# Fitting a helical minibinder to maleylacetoacetate isomerase

This site on maleylacetoacetate isomerase from Pseudomonadota poses a problem of mixed chemistry. Nonpolar side chains on its helices and loops lie among arginines, glutamines and exposed backbone, so a binder has to cover hydrophobic surface without leaving polar groups buried and unpaired.

Target sequence: MDLYSFFNSSTSYRVRIALVLKGLNIAYHGVNIRVGEQRDAGYIANINASASVPAIVDGDFRLAQSLAIIDWLDVTHPEPRLIPVEPVLRARVLEFANAIACDIHPVNNLRILKYLTDVLKVTPEQKDAWYKHWIAEGMGTVERLLAQRSVAQVGPWAFGAEPTLADICLVPQIANALRMDCDLSAFPRALAVFQHAKQHPAFDAAQPDRQPDYVQ

Starting minibinder, 89 residues: MDDDDITKKFLLRRVLKFLKDSDDELDMAEIAALMLILLKKDGGPDAEKLKKILKKLLKKVKSGNVNDSDKEVLKAVIDLFLKFIKKKK

Here is the predicted structure of the unmutated complex.
Amino acid sequence: MDLYSFFNSSTSYRVRIALVLKGLNIAYHGVNIRVGEQRDAGYIANINASASVPAIVDGDFRLAQSLAIIDWLDVTHPEPRLIPVEPVLRARVLEFANAIACDIHPVNNLRILKYLTDVLKVTPEQKDAWYKHWIAEGMGTVERLLAQRSVAQVGPWAFGAEPTLADICLVPQIANALRMDCDLSAFPRALAVFQHAKQHPAFDAAQPDRQPDYVQ
Amino acid sequence: MDDDDITKKFLLRRVLKFLKDSDDELDMAEIAALMLILLKKDGGPDAEKLKKILKKLLKKVKSGNVNDSDKEVLKAVIDLFLKFIKKKK
């Protein structure tokens, strides 16, 4: 199985965590999205028609979208389950994961930030204010979702004793926000999960600075 | 101060706020889980004793078997936890 990833891509980080949690061996391929390698004609034609990271290749099978990839890994390598099978817990994990994957990341990813600066000509201060605004809005939702858990669903992970897709989406988003100098002091439940995850070998191994394509 | 130290300071403030403001079952479960997170890398007899008490308390709260004496145990454990963190620093 081949993984196409950029070390500092939050969505690539999600897939790296899932692969380590499942104990899967992969061939790592760095794709430098800072210089547009994901838009190379050969990459689009042969690896990922969406011109993005992450993507996996397994024989003739090619798949993009971090949540689709993780669902595929759950179906094909079910131990451990990252998306629960019990209907209520599954629904809460998916709701939480999609609050990040649909509502936070898509408005704050590299292509949006570059469009703000390169096409809309916003100042660095305006770009920073945009990023921080959507982190605060999205993390507010995340914190409220955690505060509304049943007692049975309480930590140390977002939804109980084991990591799920919820943590896999949350941890990369918090890591990105901290790198962008966001103040997360209003979101202590989310920060508690992040602190717990940092101490886990799989989440540690998946960190951006541990990847073969890492540059300072 | 790095991001890890800043995060731990915010989390310690939440532990302290519990003593002041709330003792409902969700807050009790969250505070017990939070102290376990902050103790995870700590070893030795005092740390292991705190972890054991917190794990037992968290299990009782999550199963709905909480009484008024369990709330007092949690407050006493918070005191012991804070003393442990101060000695370590």

All structures and binding outcomes here are computed predictions, with no measurements behind them. Each round makes a change to the binder, starting from the best design so far, and only improvements are carried forward.

## Round 1: L26A

Predicted binding by the L26A variant falls far behind that of the starting design. L26, in binder helix 2, rests against target V151, and with alanine the binder can no longer be placed reliably. A methyl group is probably too short to maintain this hydrophobic contact.

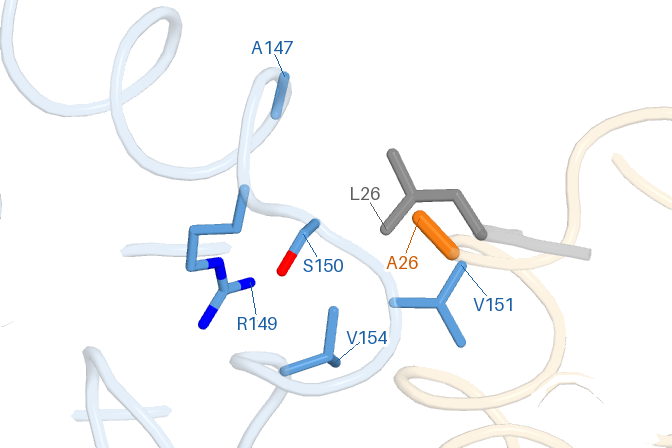
L26A near target R149, V151 and V154, with the old side chain gray, the new one orange and target residues blue. Dashes in these pictures mark polar contacts in a single prediction; only those that persist from model to model count as bonds in the text.

## Round 2: T7I

As a result of T7I, predicted affinity rises, and the change is kept. T7, in helix 1, touches target L191, while isoleucine reaches both L191 and F194. Trading a hydroxyl for more hydrocarbon plausibly suits this nonpolar patch.

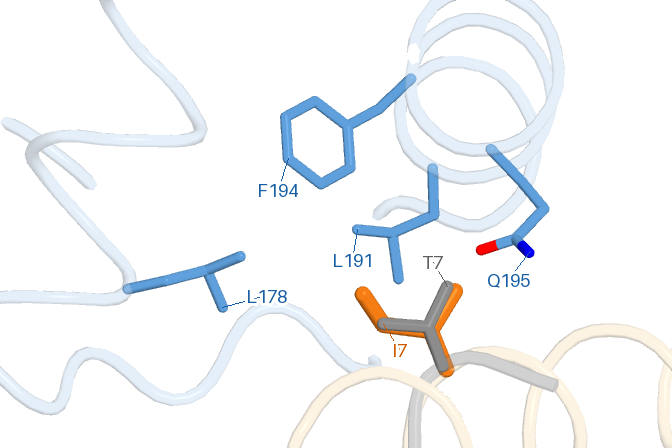
T7I with target L178, L191, F194 and Q195.

## Round 3: R14M

With R14M, modelled binding weakens. R14, in helix 1, lies against target P188 and R189, despite sharing the latter's positive charge. Methionine removes that repulsion and retains only P188. Other contacts shift too, with binder L26 leaving target V151 for R189, and this rearrangement may outweigh the electrostatic relief.

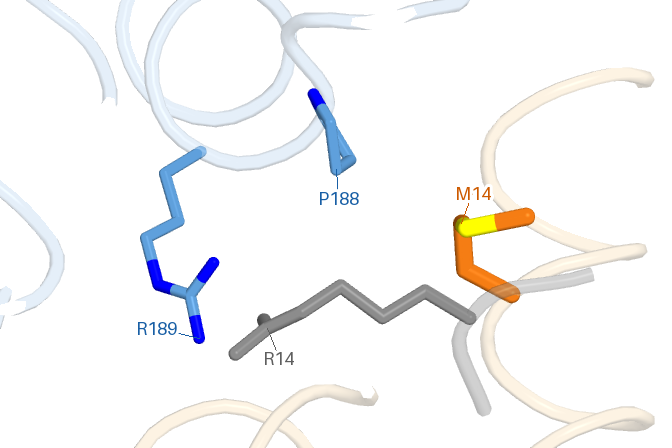
R14M beside target P188 and R189.

## Round 4: V61L

Computed binding by the V61L variant trails that of the best design so far by a wide margin. V61, in helix 3, only grazes target V151, yet leucine leaves the complex without a dependable arrangement. The larger side chain may disturb local packing, though the contacts do not establish this.

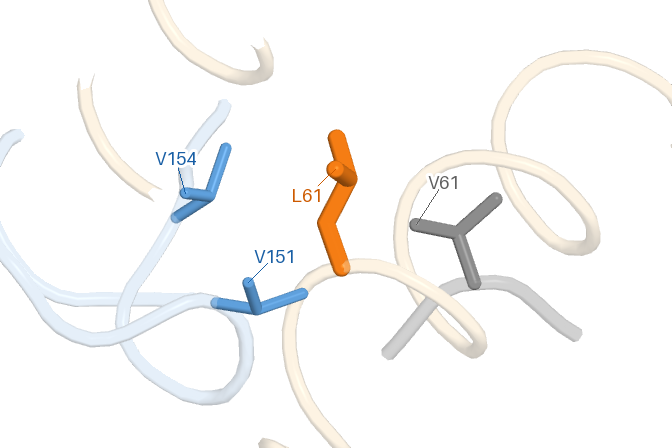
V61L laid onto the earlier design's pose, near target V151 and V154.

## Round 5: K62H

As a result of K62H, much predicted affinity is lost. K62, in helix 3, contacts target V151 and A152 and hydrogen-bonds to the V154 backbone. Histidine keeps the bond and A152 but loses V151, suggesting that its short, rigid ring follows this loop less well than lysine.

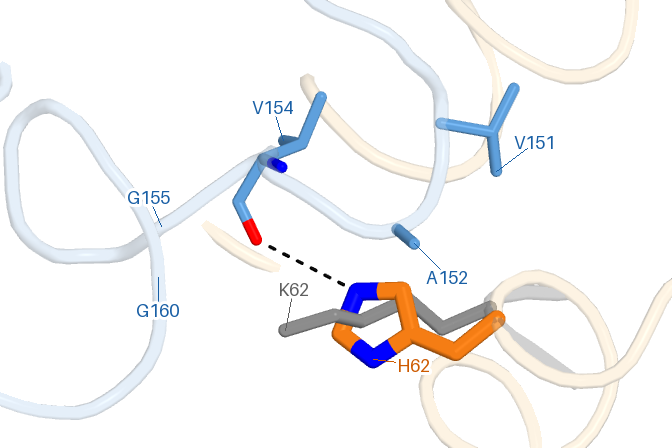
K62H with target V151, A152, V154 and G155.

## Round 6: A29I

With A29I, binding is predicted to weaken sharply. A29, in helix 2, sits against target V154, and the isoleucine variant has no well-defined binding mode. The space that holds a methyl group seems too tight for a branched side chain.

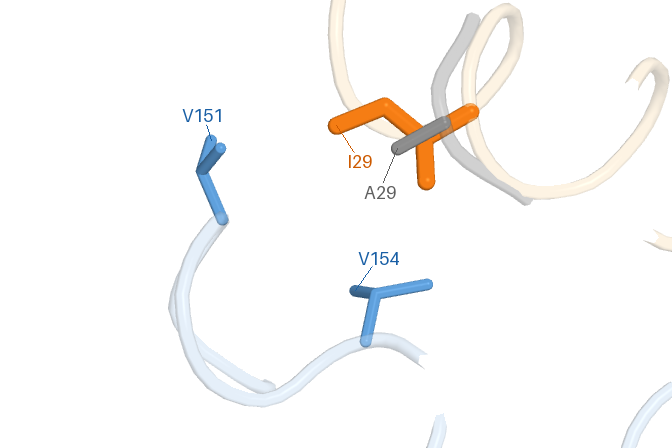
A29I next to target V151 and V154.

## Round 7: F10A

Modelled binding by the F10A variant far surpasses that of the best design so far, and F10A joins T7I. Both phenylalanine and alanine at this helix 1 position touch target S185, while binder R14 stops pressing against target R189. Removing a bulky ring beside a small polar residue may let the helix settle better, but the contacts do not explain so large a gain.

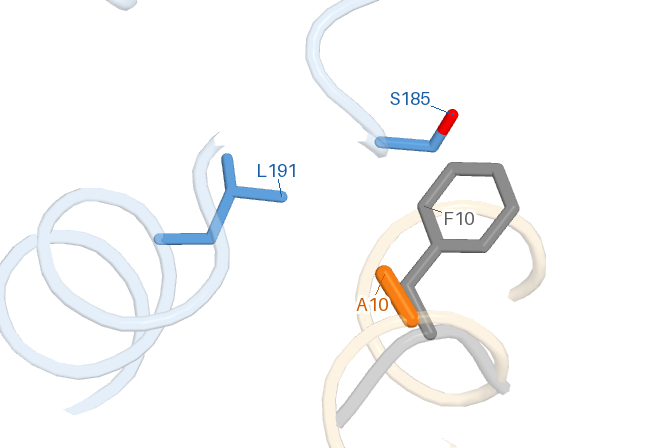
F10A with target S185 and L191.

## Round 8: L26Q

As a result of L26Q, computed affinity drops steeply. Leucine's contact with target V151 gives way to an uncertain placement of the whole binder. Since small alanine and polar glutamine both fare poorly, the position appears to need bulk and hydrophobicity together.

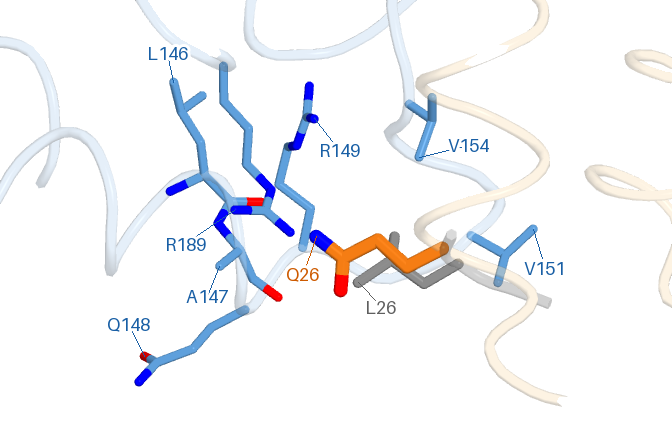
L26Q superimposed on the earlier design's pose, near target R149, V151, V154 and R189.

## Round 9: K62H on the T7I+F10A design

With K62H in this newer background, predicted binding weakens. Lysine here touches target A152 and bonds to the V154 backbone. Histidine trades A152 for V151 and bonds to the backbones of both V151 and V154, but binder D27 loses its salt bridge to target R189. The added hydrogen bond apparently fails to repay the losses.

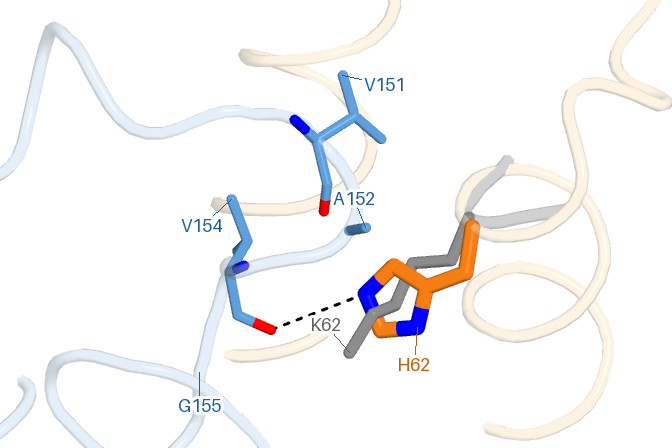
K62H beside target V151, A152, V154 and G155.

## Round 10: K62I

Binding by the K62I variant is expected to lag far behind that of the best design so far. No reliable complex emerges. An isoleucine side chain cannot reproduce lysine's hydrogen bond to the target V154 backbone, and may also fit less well against A152.

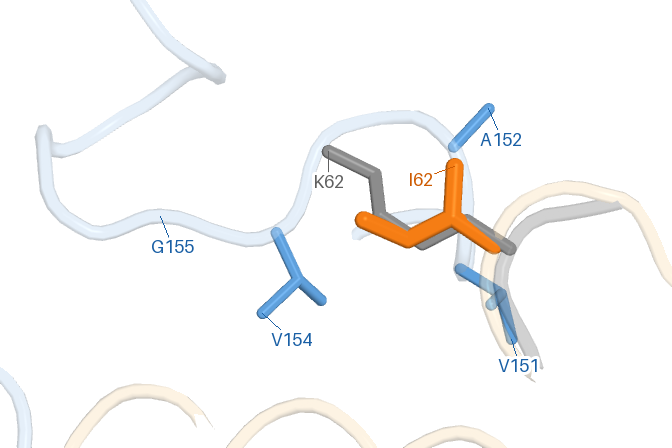
K62I with target V151, A152, V154 and G155.

## Round 11: E30A

As a result of E30A, modelled affinity falls greatly. E30, in helix 2, forms salt bridges with target R149 and R189 and also lies against V154. With alanine the binding geometry becomes uncertain, likely because the carboxylate that pairs with both arginines is gone.

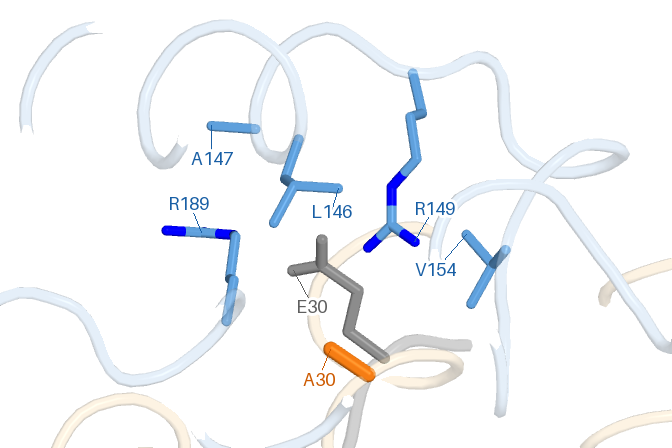
E30A laid onto the earlier design's pose, with target R149, V154 and R189.

## Round 12: D27E

With D27E, computed binding weakens greatly. D27, in helix 2, forms a salt bridge with target R189, whereas glutamate finds no lasting partner despite its identical charge. Helix 1 contacts also change: binder I6 gains target S185, P188 and L191, while binder D3, D4 and I7 lose target L178, K198 and F194, respectively. Side-chain length seems to matter here along with charge.

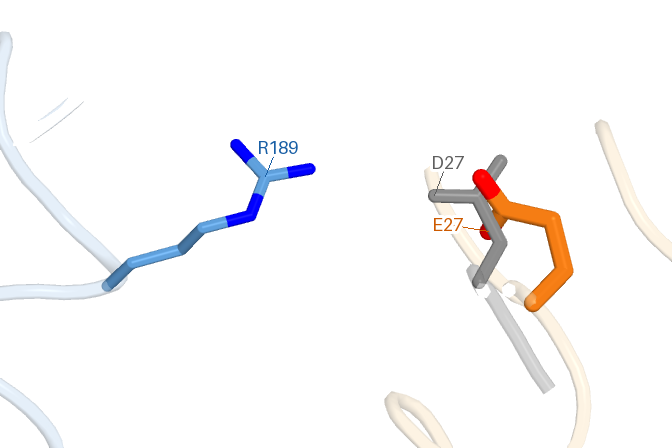
D27E near target R189.

## Round 13: L34M

Predicted binding by the L34M variant trails that of the best design so far. L34, in helix 2, only brushes target A192, while methionine reaches P188, R189 and A192. Binder D4 and I7 also gain contacts with target Q195. These additions leave the decline unexplained, and show that a busier interface need not be a better one.

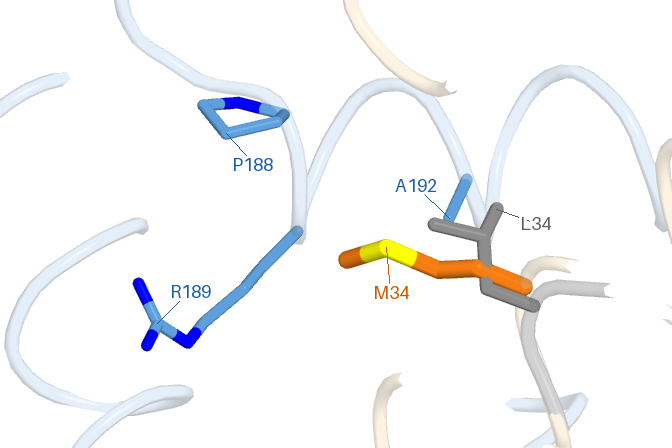
L34M with target P188, R189 and A192.

## Round 14: K40P

As a result of K40P, a great deal of predicted affinity is lost. K40, at the end of helix 2, leans on target Q199, and proline makes no persistent target contact. Lacking a backbone amide hydrogen, proline may also distort the helix end.

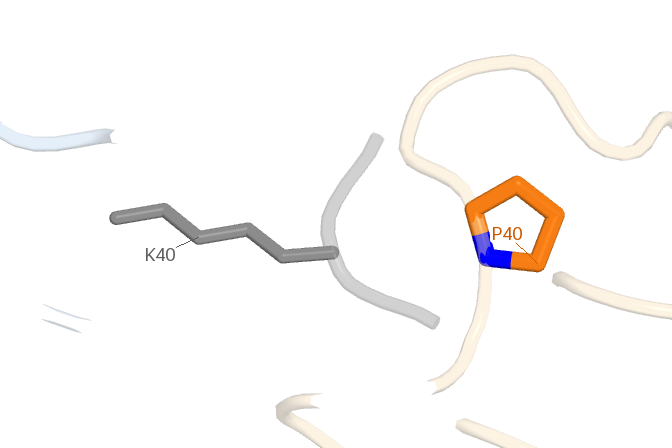
K40P with the old binder laid onto the new pose and no target residue close enough to draw.

## Round 15: E25F

With E25F, modelled binding weakens severely. E25, in helix 2, makes only glancing contact with target V151, and the phenylalanine variant cannot be positioned with confidence. Added bulk or lost charge could be responsible, but the contacts do not say which.

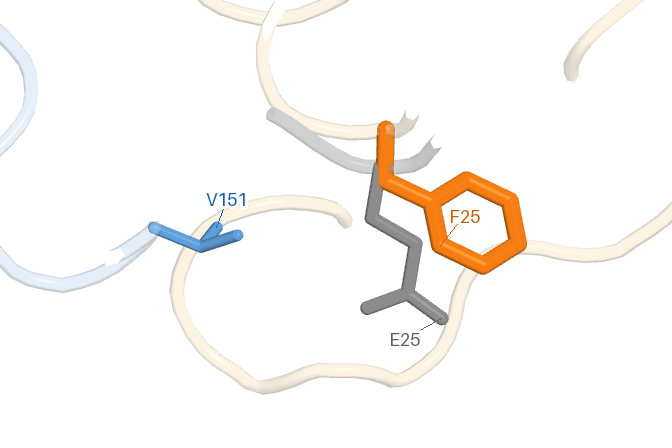
E25F overlaid on the earlier design's pose, beside target V151.

## Round 16: K62W

Computed binding by the K62W variant falls far short of that of the best design so far. Lysine touches target A152 and bonds to the V154 backbone, whereas tryptophan yields no trustworthy complex. Together with histidine and isoleucine, this suggests that the loop prefers a slender, flexible, positively charged hydrogen-bond donor.

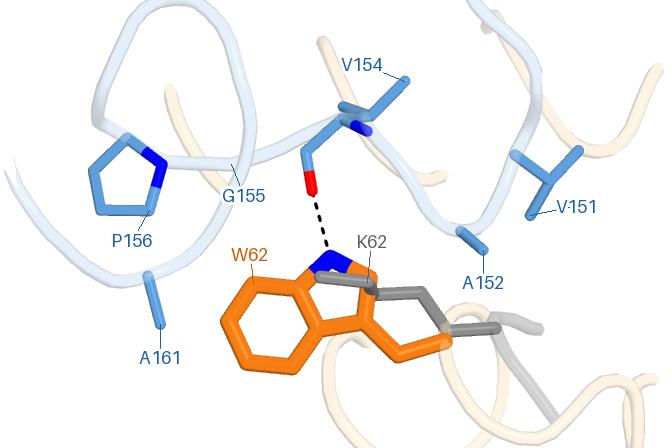
K62W with target V151, A152, V154, G155 and P156.

## Round 17: A33S

As a result of A33S, predicted affinity is gained, and the change is kept. A33, in helix 2, skims target V154. Serine lightly meets G155 and P156 as well, and binder K62 regains target V151. A small polar group may suit the loop's backbone, although no new hydrogen bond is evident.

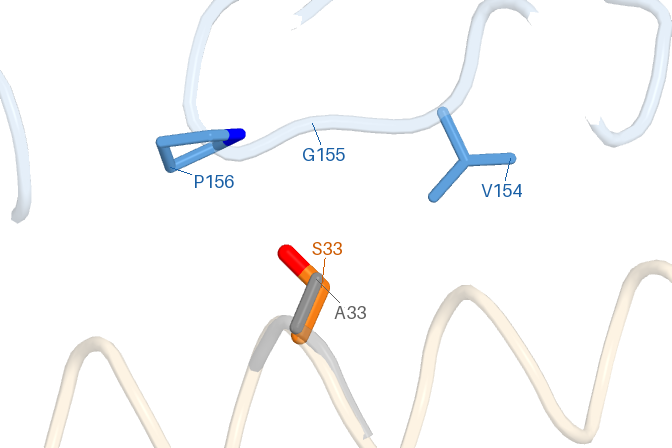
A33S beside target V154, G155 and P156.

## The resulting design

The best design overall is T7I+F10A+A33S. It is predicted to bind far better than the start, and its interface is modelled with confidence.

Final sequence: MDDDDIIKKALLRRVLKFLKDSDDELDMAEIASLMLILLKKDGGPDAEKLKKILKKLLKKVKSGNVNDSDKEVLKAVIDLFLKFIKKKK

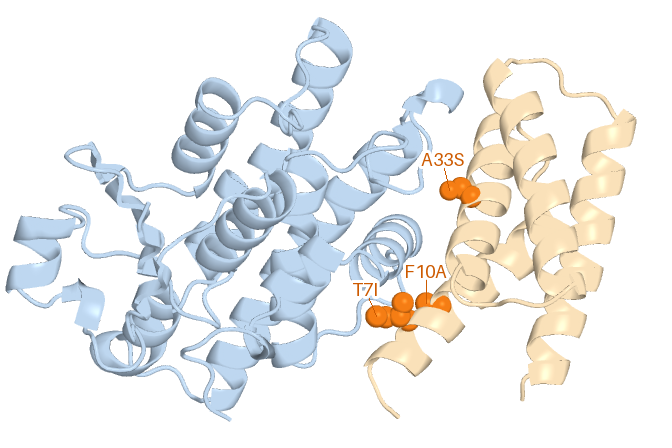
The whole final complex, with the target pale blue, the binder pale orange and the side chains changed by T7I+F10A+A33S as orange spheres.

## What this target wants from a binder

Along binder helix 1, the predictions favor a branched hydrophobe at position 7, against target L191 and F194, and a small residue at 10, opposite target S185. Arginine is preferred to methionine at 14. Binder L11 and I37 cover much of the target surface around A192 and Q195, and binder D4 pairs with target K198, though these positions remain untested.

Along helix 2, the predictions favor acids facing the target's arginines: aspartate at 27 for R189, and glutamate at 30 for both R149 and R189. The target loop from V151 to P156 is best matched by leucine at binder position 26, alanine at 29, serine at 33 and, from helix 3, lysine at 62 bonding to its backbone.

The predictions argue against extra bulk at binder positions 25, 29 and 61, a small or polar residue at 26, methionine at 34, proline at 40, and rings or branches at 62. They also disfavor lengthening the acid at 27 or removing the one at 30.